# Designing a nanobody against D-alanyl carrier protein

The target is D-alanyl carrier protein from Bacillota.

Target sequence: MKDKVLEIFIEVTGNDEIAEDFDLDLFEAGLLDSLAIIEVLIQIEEKLGIKLQPTDLEREDMSTVNKLAAFLETR

Starting nanobody, numbered sequentially rather than by an antibody scheme: QVQLQESGGGLVQAGGSLRLSCKASGILLSDYDPTWYRQAPGKERELVALIYTSGGTETVDSVKGRFTISRDNVQNTVYLEMNNLKPEDTAVYYCNALRLETLKEYWGQGTQVTVSS

In silico complex, binder last:
Amino acid sequence: MKDKVLEIFIEVTGNDEIAEDFDLDLFEAGLLDSLAIIEVLIQIEEKLGIKLQPTDLEREDMSTVNKLAAFLETR
Amino acid sequence: QVQLQESGGGLVQAGGSLRLSCKASGILLSDYDPTWYRQAPGKERELVALIYTSGGTETVDSVKGRFTISRDNVQNTVYLEMNNLKPEDTAVYYCNALRLETLKEYWGQGTQVTVSS
């Protein structure tokens, strides 16, 4: 799960430094804006088959590779 | 109660223009990133254009140079100016508002745009 989430975040943000710290807060780093969030959710459906709307998550759930991977594993 | 109400859709000939409006109540659009989506029959809903609180905009390549998103925070309204319309632009157009800080999202009911050849 973590490797797939990492791939999605790198593809959407264009930033491969995310691979160096799975606890990097992507909102605090300025890597997730509204377009990026929309693109991440689209790619989660395309790559993982999990359909999500923004209201299905808290901001915290998307904030790092580790947290989003943990969120998706409970679905 | 939060409400987003689209207007300005209709039937237009190819090459024509329409201006869609989305008026919000129950929220201040200045706190949100408004987005226009569209859904053609039998297709998935797709993003068309987004405007950030900073004023920056994004548009998909298929409509770039033809569609322009804008906002009027005094009127609590977001617009989609559509020019050089093509039959492929035929869809129901939806207004959306997303707040980045909370991931709260609201949708309008949609307005039909039909472009005849």

Every structure and binding outcome here is a prediction from a modelled interface, not a measurement.

## Trial 1: Positions 103 and 105

If we give the binder valine in place of Leu103 and methionine in place of Glu105, should we expect it to improve?

Prediction: Yes, a large improvement is expected, and this becomes the current lead.

In CDR3, Val103 trades leucine's contacts with target Pro54 and Leu57 for Phe27 and Met62. Glu105 lay against target Pro54, whereas Met105 reaches target Ile38 and Leu41, a hydrophobic surface suited to an uncharged chain. The pose shifts: binder Tyr37 meets target Ile38 and Ile42, and binder Tyr52 loses its hydrogen bond to target Asp33. Better hydrophobic packing probably explains the gain, though neither mutation can claim it alone.

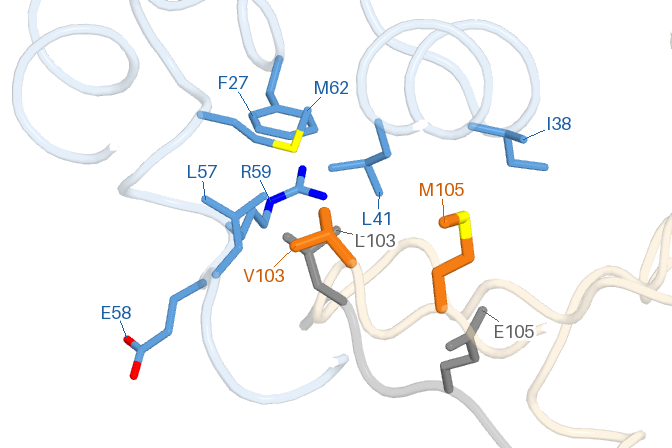
Valine in place of Leu103 and methionine in place of Glu105, old side chains gray and new orange, with target residues including Phe27, Ile38, Leu41 and Met62 in blue. These views use one predicted model apiece and draw its polar contacts as dashes; the discussion ignores those that don't recur across predictions.

## Trial 2: Positions 96 and 106

In which direction do methionine in place of Asn96 and valine in place of Tyr106 push predicted binding?

Prediction: Sharply downward.

Met96 rests on target Ile38, which asparagine only grazed, but Val106 gives up tyrosine's contact with target Pro54. Binder Met105 and Trp107 also lose target Ile38, so the new packing seems to come at its neighbours' expense.

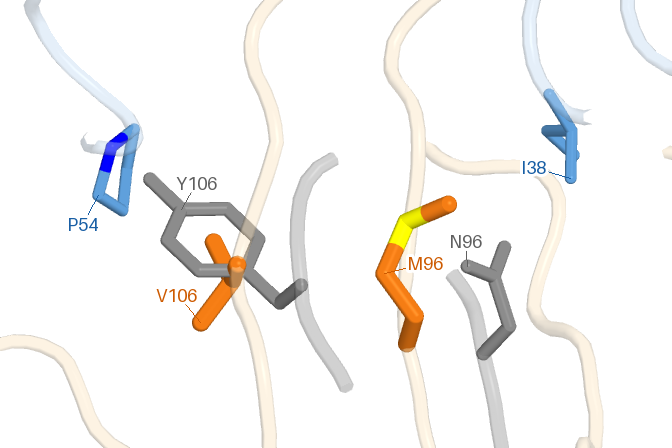
Methionine in place of Asn96 and valine in place of Tyr106, with target Ile38 and Pro54.

## Trial 3: Positions 33, 96 and 100

Do leucine in place of binder Asp33, tyrosine in place of Asn96 and phenylalanine in place of Leu100 sacrifice modelled binding strength?

Prediction: Yes, a great deal of it.

In the current lead, binder Asp33 hydrogen-bonds to target Ser34, Asn96 brushes target Ile38, and the Leu100 backbone bonds to target Arg59. The variant cannot be placed reliably, so its contacts are unknown. Leucine cannot make aspartate's hydrogen bond, and the new rings may crowd the interface.

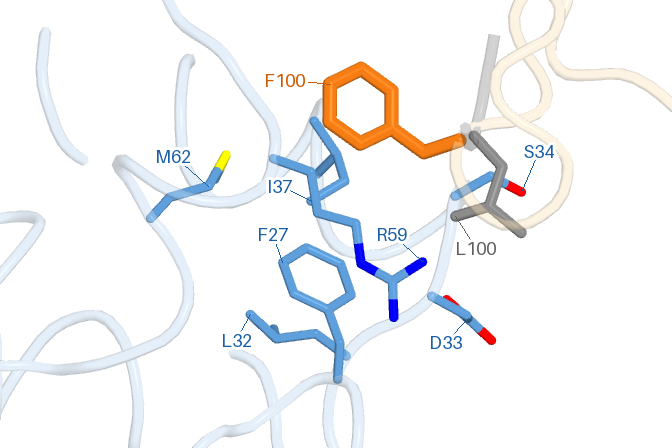
Phenylalanine in place of Leu100, near target Phe27, Ile37 and Arg59.

## Trial 4: Positions 33, 50 and 98

Should we expect improvement from asparagine in place of binder Asp33 and phenylalanine in place of both Leu50 and Leu98?

Prediction: No, expect a steep decline.

Before the change, Leu50 covers target Leu35, while Leu98 sits against target Ser34, Ile37 and Ile38. No dependable pose emerges afterwards. Rigid rings may fit this helix poorly, or binder Asp33's bond to target Ser34 may suffer.

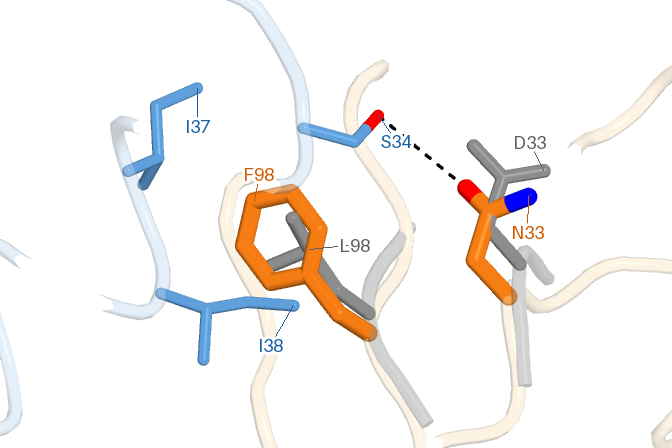
Phenylalanine in place of Leu98 and asparagine in place of binder Asp33, with target Ser34, Ile37 and Ile38.

## Trial 5: Positions 58, 103 and 106

Which way does predicted binding move with aspartate in place of binder Glu58, proline in place of Val103 and phenylalanine in place of Tyr106?

Prediction: Far downward.

Binder Glu58 only skims target Leu35 and Tyr106 leans on target Pro54, but Val103 fills the patch around target Phe27 and Met62. Proline could distort CDR3 there by restricting its backbone, although the variant's pose is too uncertain to tell.

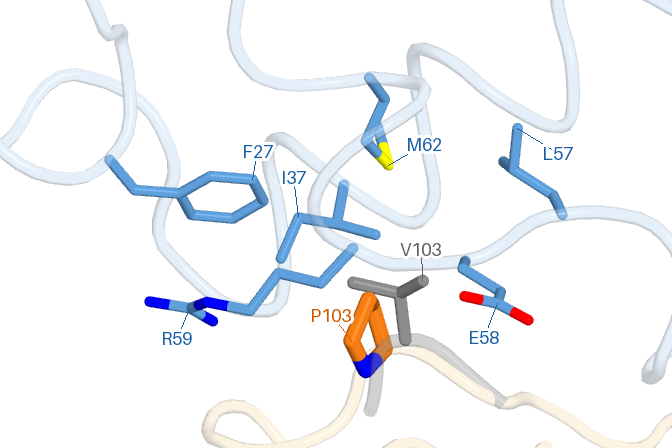
Proline in place of Val103, overlaid on the current lead's pose, with target Phe27, Ile37 and Met62.

## Trial 6: Positions 96, 100 and 103

Do glutamate in place of Asn96, valine in place of Leu100 and proline in place of Val103 cost predicted binding strength?

Prediction: Yes, the cost is heavy.

Again there is no trustworthy pose. Proline remains a suspect, but Glu96 would also bring charge near hydrophobic target Ile38, and Val100 might disturb the backbone bond to target Arg59.

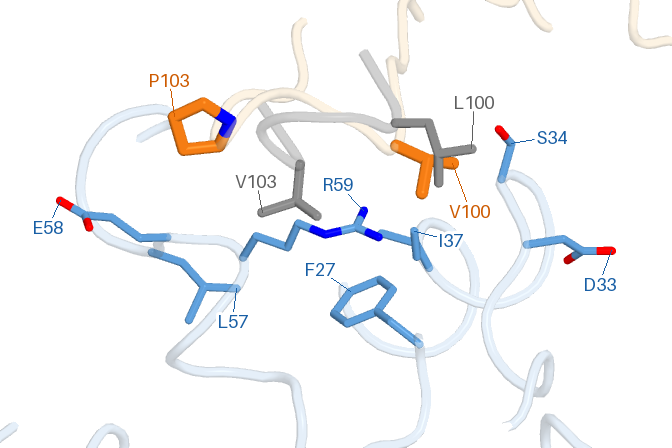
Proline in place of Val103 and valine in place of Leu100, overlaid on the current lead's pose, with target Phe27, Ile37 and Arg59.

## Trial 7: Positions 54, 58 and 103

If we introduce threonine in place of Ser54, arginine in place of binder Glu58 and leucine in place of Val103, should the binder improve?

Prediction: No, expect a large decline.

In the binder's CDR2, Ser54 has no lasting target contact and Glu58 has little, so suspicion falls on losing the well-packed Val103. Yet leucine fitted there in the starting design, and arginine reverses a charge. With no reliable pose for this variant, the cause stays open.

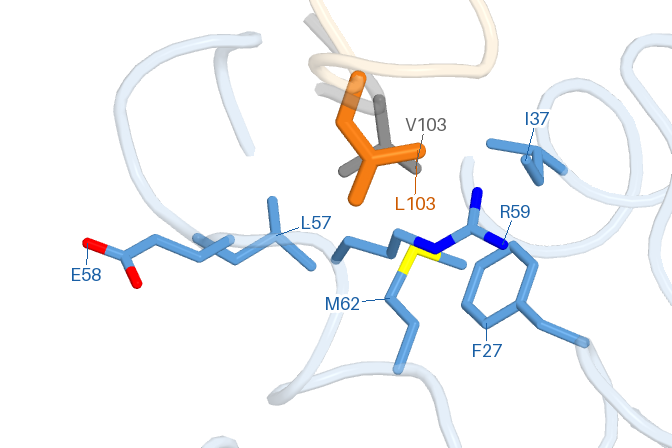
Leucine in place of Val103, with target Phe27, Ile37, Arg59 and Met62.

## Trial 8: Positions 33, 35 and 100

Where do alanine in place of binder Asp33, glutamate in place of Thr35 and isoleucine in place of Leu100 push modelled binding?

Prediction: Steeply downward.

The model finds no convincing arrangement. Alanine cannot keep the side-chain hydrogen bond to target Ser34, and Glu35 puts a charge where threonine grazed target Ile38. Either could hurt, and the effect of Ile100 cannot be separated from theirs.

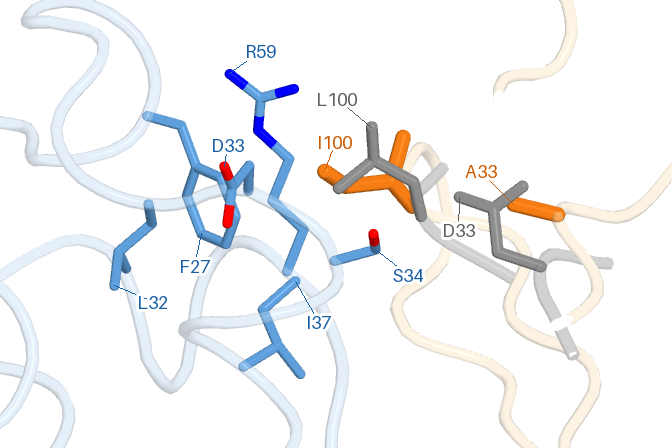
Isoleucine in place of Leu100 and alanine in place of binder Asp33, with target Ser34, Ile37 and Arg59.

## Trial 9: Position 35

Does valine in place of Thr35 sacrifice predicted binding strength?

Prediction: Yes, strength is sacrificed.

This CDR1 mutation swaps a hydroxyl for a methyl and turns a glancing touch on target Ile38 into steady packing. The contacts do not explain the decline; perhaps the hydroxyl supports the nanobody's own structure.

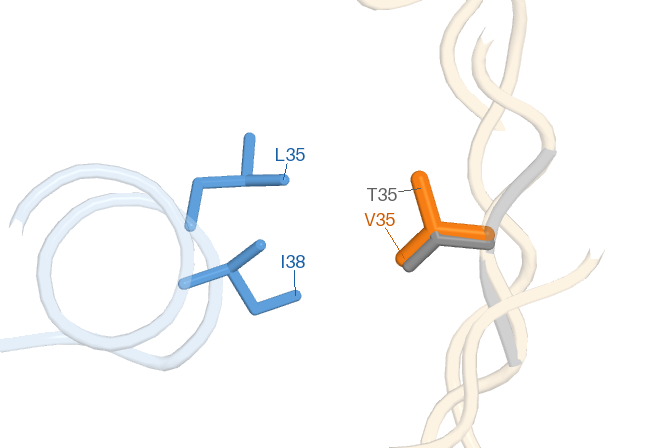
Valine in place of Thr35, with target Leu35 and Ile38.

## Trial 10: Position 100

If we introduce tyrosine in place of Leu100, should we expect a better binder?

Prediction: Yes, improvement is expected, and Tyr100 joins the current lead.

Tyrosine keeps leucine's backbone hydrogen bond to target Arg59. It also lies against target Asp33, Ile37 and Arg59 and hydrogen-bonds to the backbone of target Leu32. A ring tipped with a hydroxyl seems well suited to this partly polar, partly hydrophobic surface.

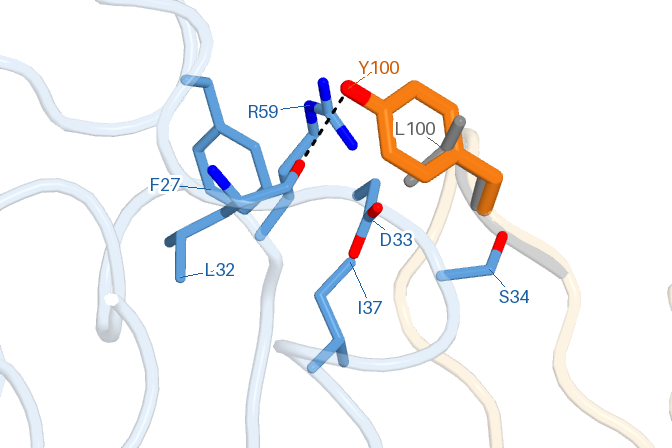
Tyrosine in place of Leu100, with target Leu32, Asp33, Ile37 and Arg59.

## Trial 11: Positions 35, 100 and 104

In which direction do valine in place of Thr35, isoleucine in place of Tyr100 and tyrosine in place of Lys104 push predicted binding?

Prediction: Downward.

Ile100 loses the bond to target Leu32 and the packing on target Arg59. Where lysine hardly reached the target, Tyr104 meets target Thr55 and hydrogen-bonds to target Glu58, and CDR3 gains backbone bonds too. Val35 again contacts target Ile38 and, having hurt on its own, may help outweigh these gains.

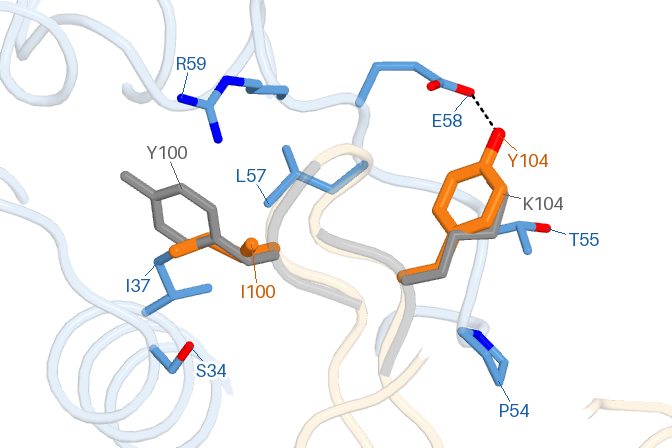
Isoleucine in place of Tyr100 and tyrosine in place of Lys104, with target Ile37, Thr55, Glu58 and Arg59.

## Trial 12: Positions 33 and 101

Do asparagine in place of binder Asp33 and valine in place of Glu101 give up modelled binding strength?

Prediction: Yes, much of it is lost.

Position 101 only skims target Arg59 with either side chain. Asn33, however, loses the hydrogen bond to target Ser34 and finds no steady replacement. This suggests that the serine prefers a charged carboxylate to a neutral amide, though Val101 may contribute.

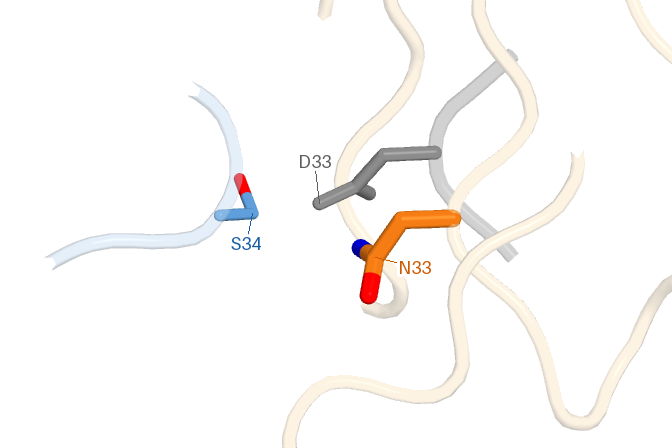
Asparagine in place of binder Asp33, with target Ser34.

## Trial 13: Position 28

Should we expect the binder to improve with threonine in place of Leu28?

Prediction: No, expect no meaningful change; the current lead stays.

Neither side chain at this CDR1 position makes steady contact with the target, which probably explains the indifference.

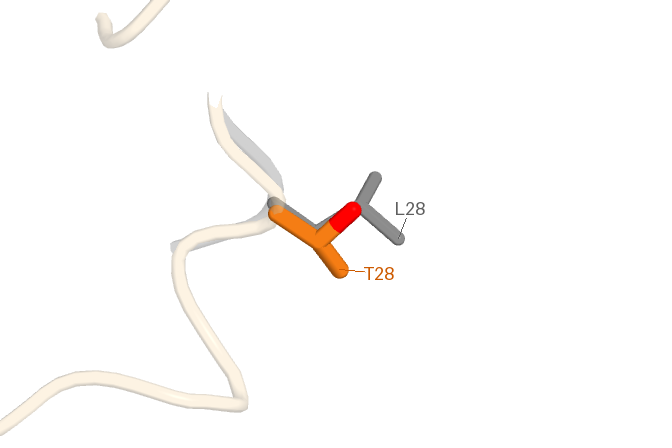
Threonine in place of Leu28, with no target residue near enough to draw.

## Trial 14: Positions 34, 100 and 104

Which way do valine in place of Pro34, isoleucine in place of Tyr100 and tyrosine in place of Lys104 push predicted binding?

Prediction: Upward, and all three mutations enter the current lead.

Ile100 gives up the bond to target Leu32 but keeps target Ile37 and the backbone bond to target Arg59. Tyr104 again engages target Thr55 and Glu58, while binder Thr102 pairs backbones with target Arg59. This design differs from trial 11 only in keeping Thr35 and adding Val34. Neither proline nor valine at 34 holds a target contact, so any benefit there is presumably indirect.

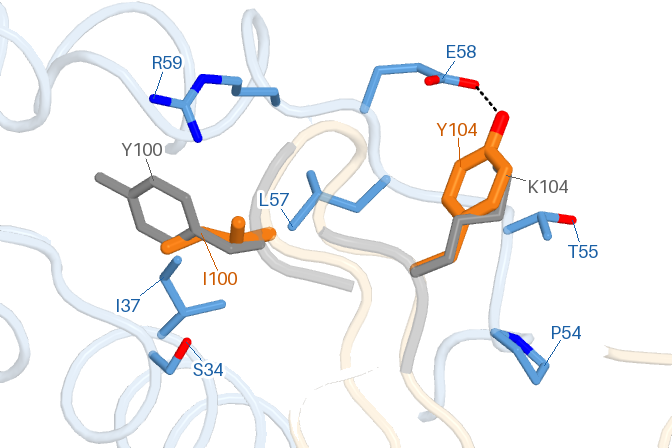
Isoleucine in place of Tyr100 and tyrosine in place of Lys104, near target Ile37, Thr55, Glu58 and Arg59.

## Trial 15: Positions 98 and 104

Do methionine in place of Leu98 and leucine in place of Tyr104 sacrifice predicted binding strength?

Prediction: Yes, and by a wide margin.

Met98 touches the same target residues as leucine did. Leu104 settles on target Pro54 and Thr55 but cannot hydrogen-bond to target Glu58. The backbone bonds from binder Thr102 and Met105 to target Arg59 and Pro54 also vanish, hinting that Tyr104 helps hold the loop in place.

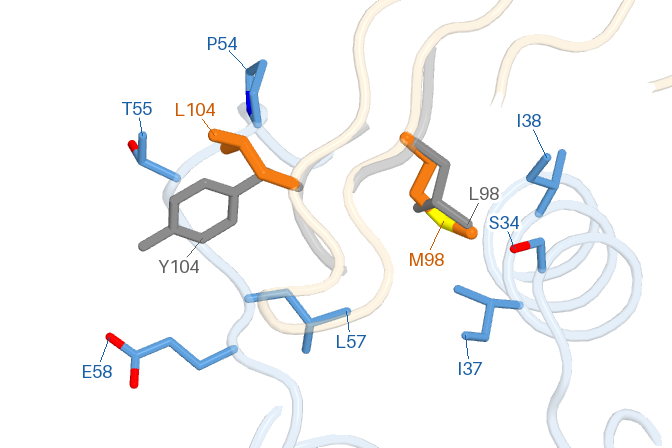
Methionine in place of Leu98 and leucine in place of Tyr104, with target Ile37, Ile38, Pro54, Thr55 and Glu58.

## Trial 16: Positions 96, 102 and 106

If we introduce glutamine in place of Asn96, valine in place of Thr102 and histidine in place of Tyr106, should we expect improvement?

Prediction: No, expect a severe decline.

The original residues contact target Ile38, the Arg59 backbone and Pro54, respectively. Changing them together may unsettle CDR3, but the pose is too doubtful to assign blame.

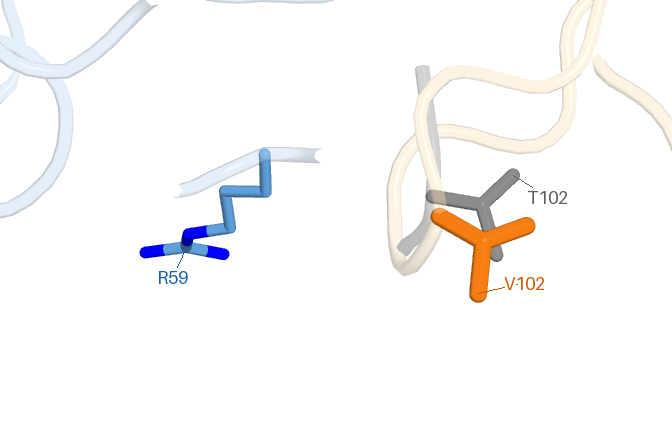
Valine in place of Thr102, with target Arg59.

## Trial 17: Position 35

In which direction does methionine in place of Thr35 push modelled binding?

Prediction: Strongly downward.

Threonine lightly brushes target Leu35 and Ile38. Methionine presses on that isoleucine, while binder Asn96 loses it and Met105 loses its backbone bond to target Pro54. The longer side chain probably displaces its CDR3 neighbours.

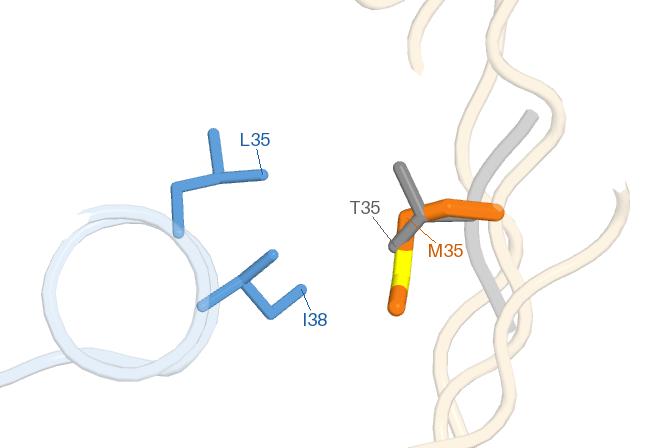
Methionine in place of Thr35, with target Leu35 and Ile38.

## What this target wants from a binder

The best design comes from trial 14 and carries Val34, Ile100, Val103, Tyr104 and Met105. Its interface is confidently modelled, and it is predicted to bind far better than the start.

Final sequence: QVQLQESGGGLVQAGGSLRLSCKASGILLSDYDVTWYRQAPGKERELVALIYTSGGTETVDSVKGRFTISRDNVQNTVYLEMNNLKPEDTAVYYCNALRIETVYMYWGQGTQVTVSS

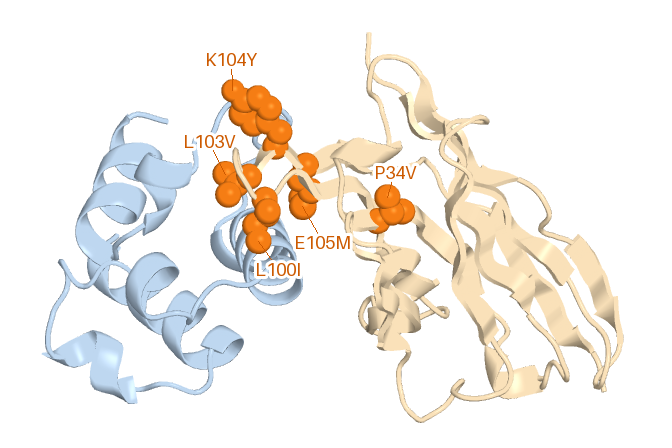
The whole final complex, target pale blue and binder pale orange, with side chains that differ from the start as orange spheres.

The predictions favor hydrophobic cover for the target's helical Leu35, Ile37, Ile38, Leu41 and Ile42. Binder Leu98 and Met105 supply it from CDR3, helped by Leu50 in CDR2 and framework Tyr37, Leu47 and Trp107. Compact Val103 suits the patch at target Phe27 and Met62, and aromatic Tyr106 covers target Pro54. At binder position 100, tyrosine outperforms leucine, while isoleucine serves in the best combination.

They also favor specific polar links: binder Asp33 to target Ser34, binder Tyr104 to target Glu58, and CDR3 backbone bonds to target Arg59 and Pro54.

The clearest thing to avoid is replacing the binder's small, polar Thr35 with a hydrophobic residue, since valine and methionine each lower predicted binding despite adding contact. The predictions also disfavor proline at 103 and replacement of binder Asp33, Asn96, Leu98 or Tyr106, although that evidence comes only from combined mutations.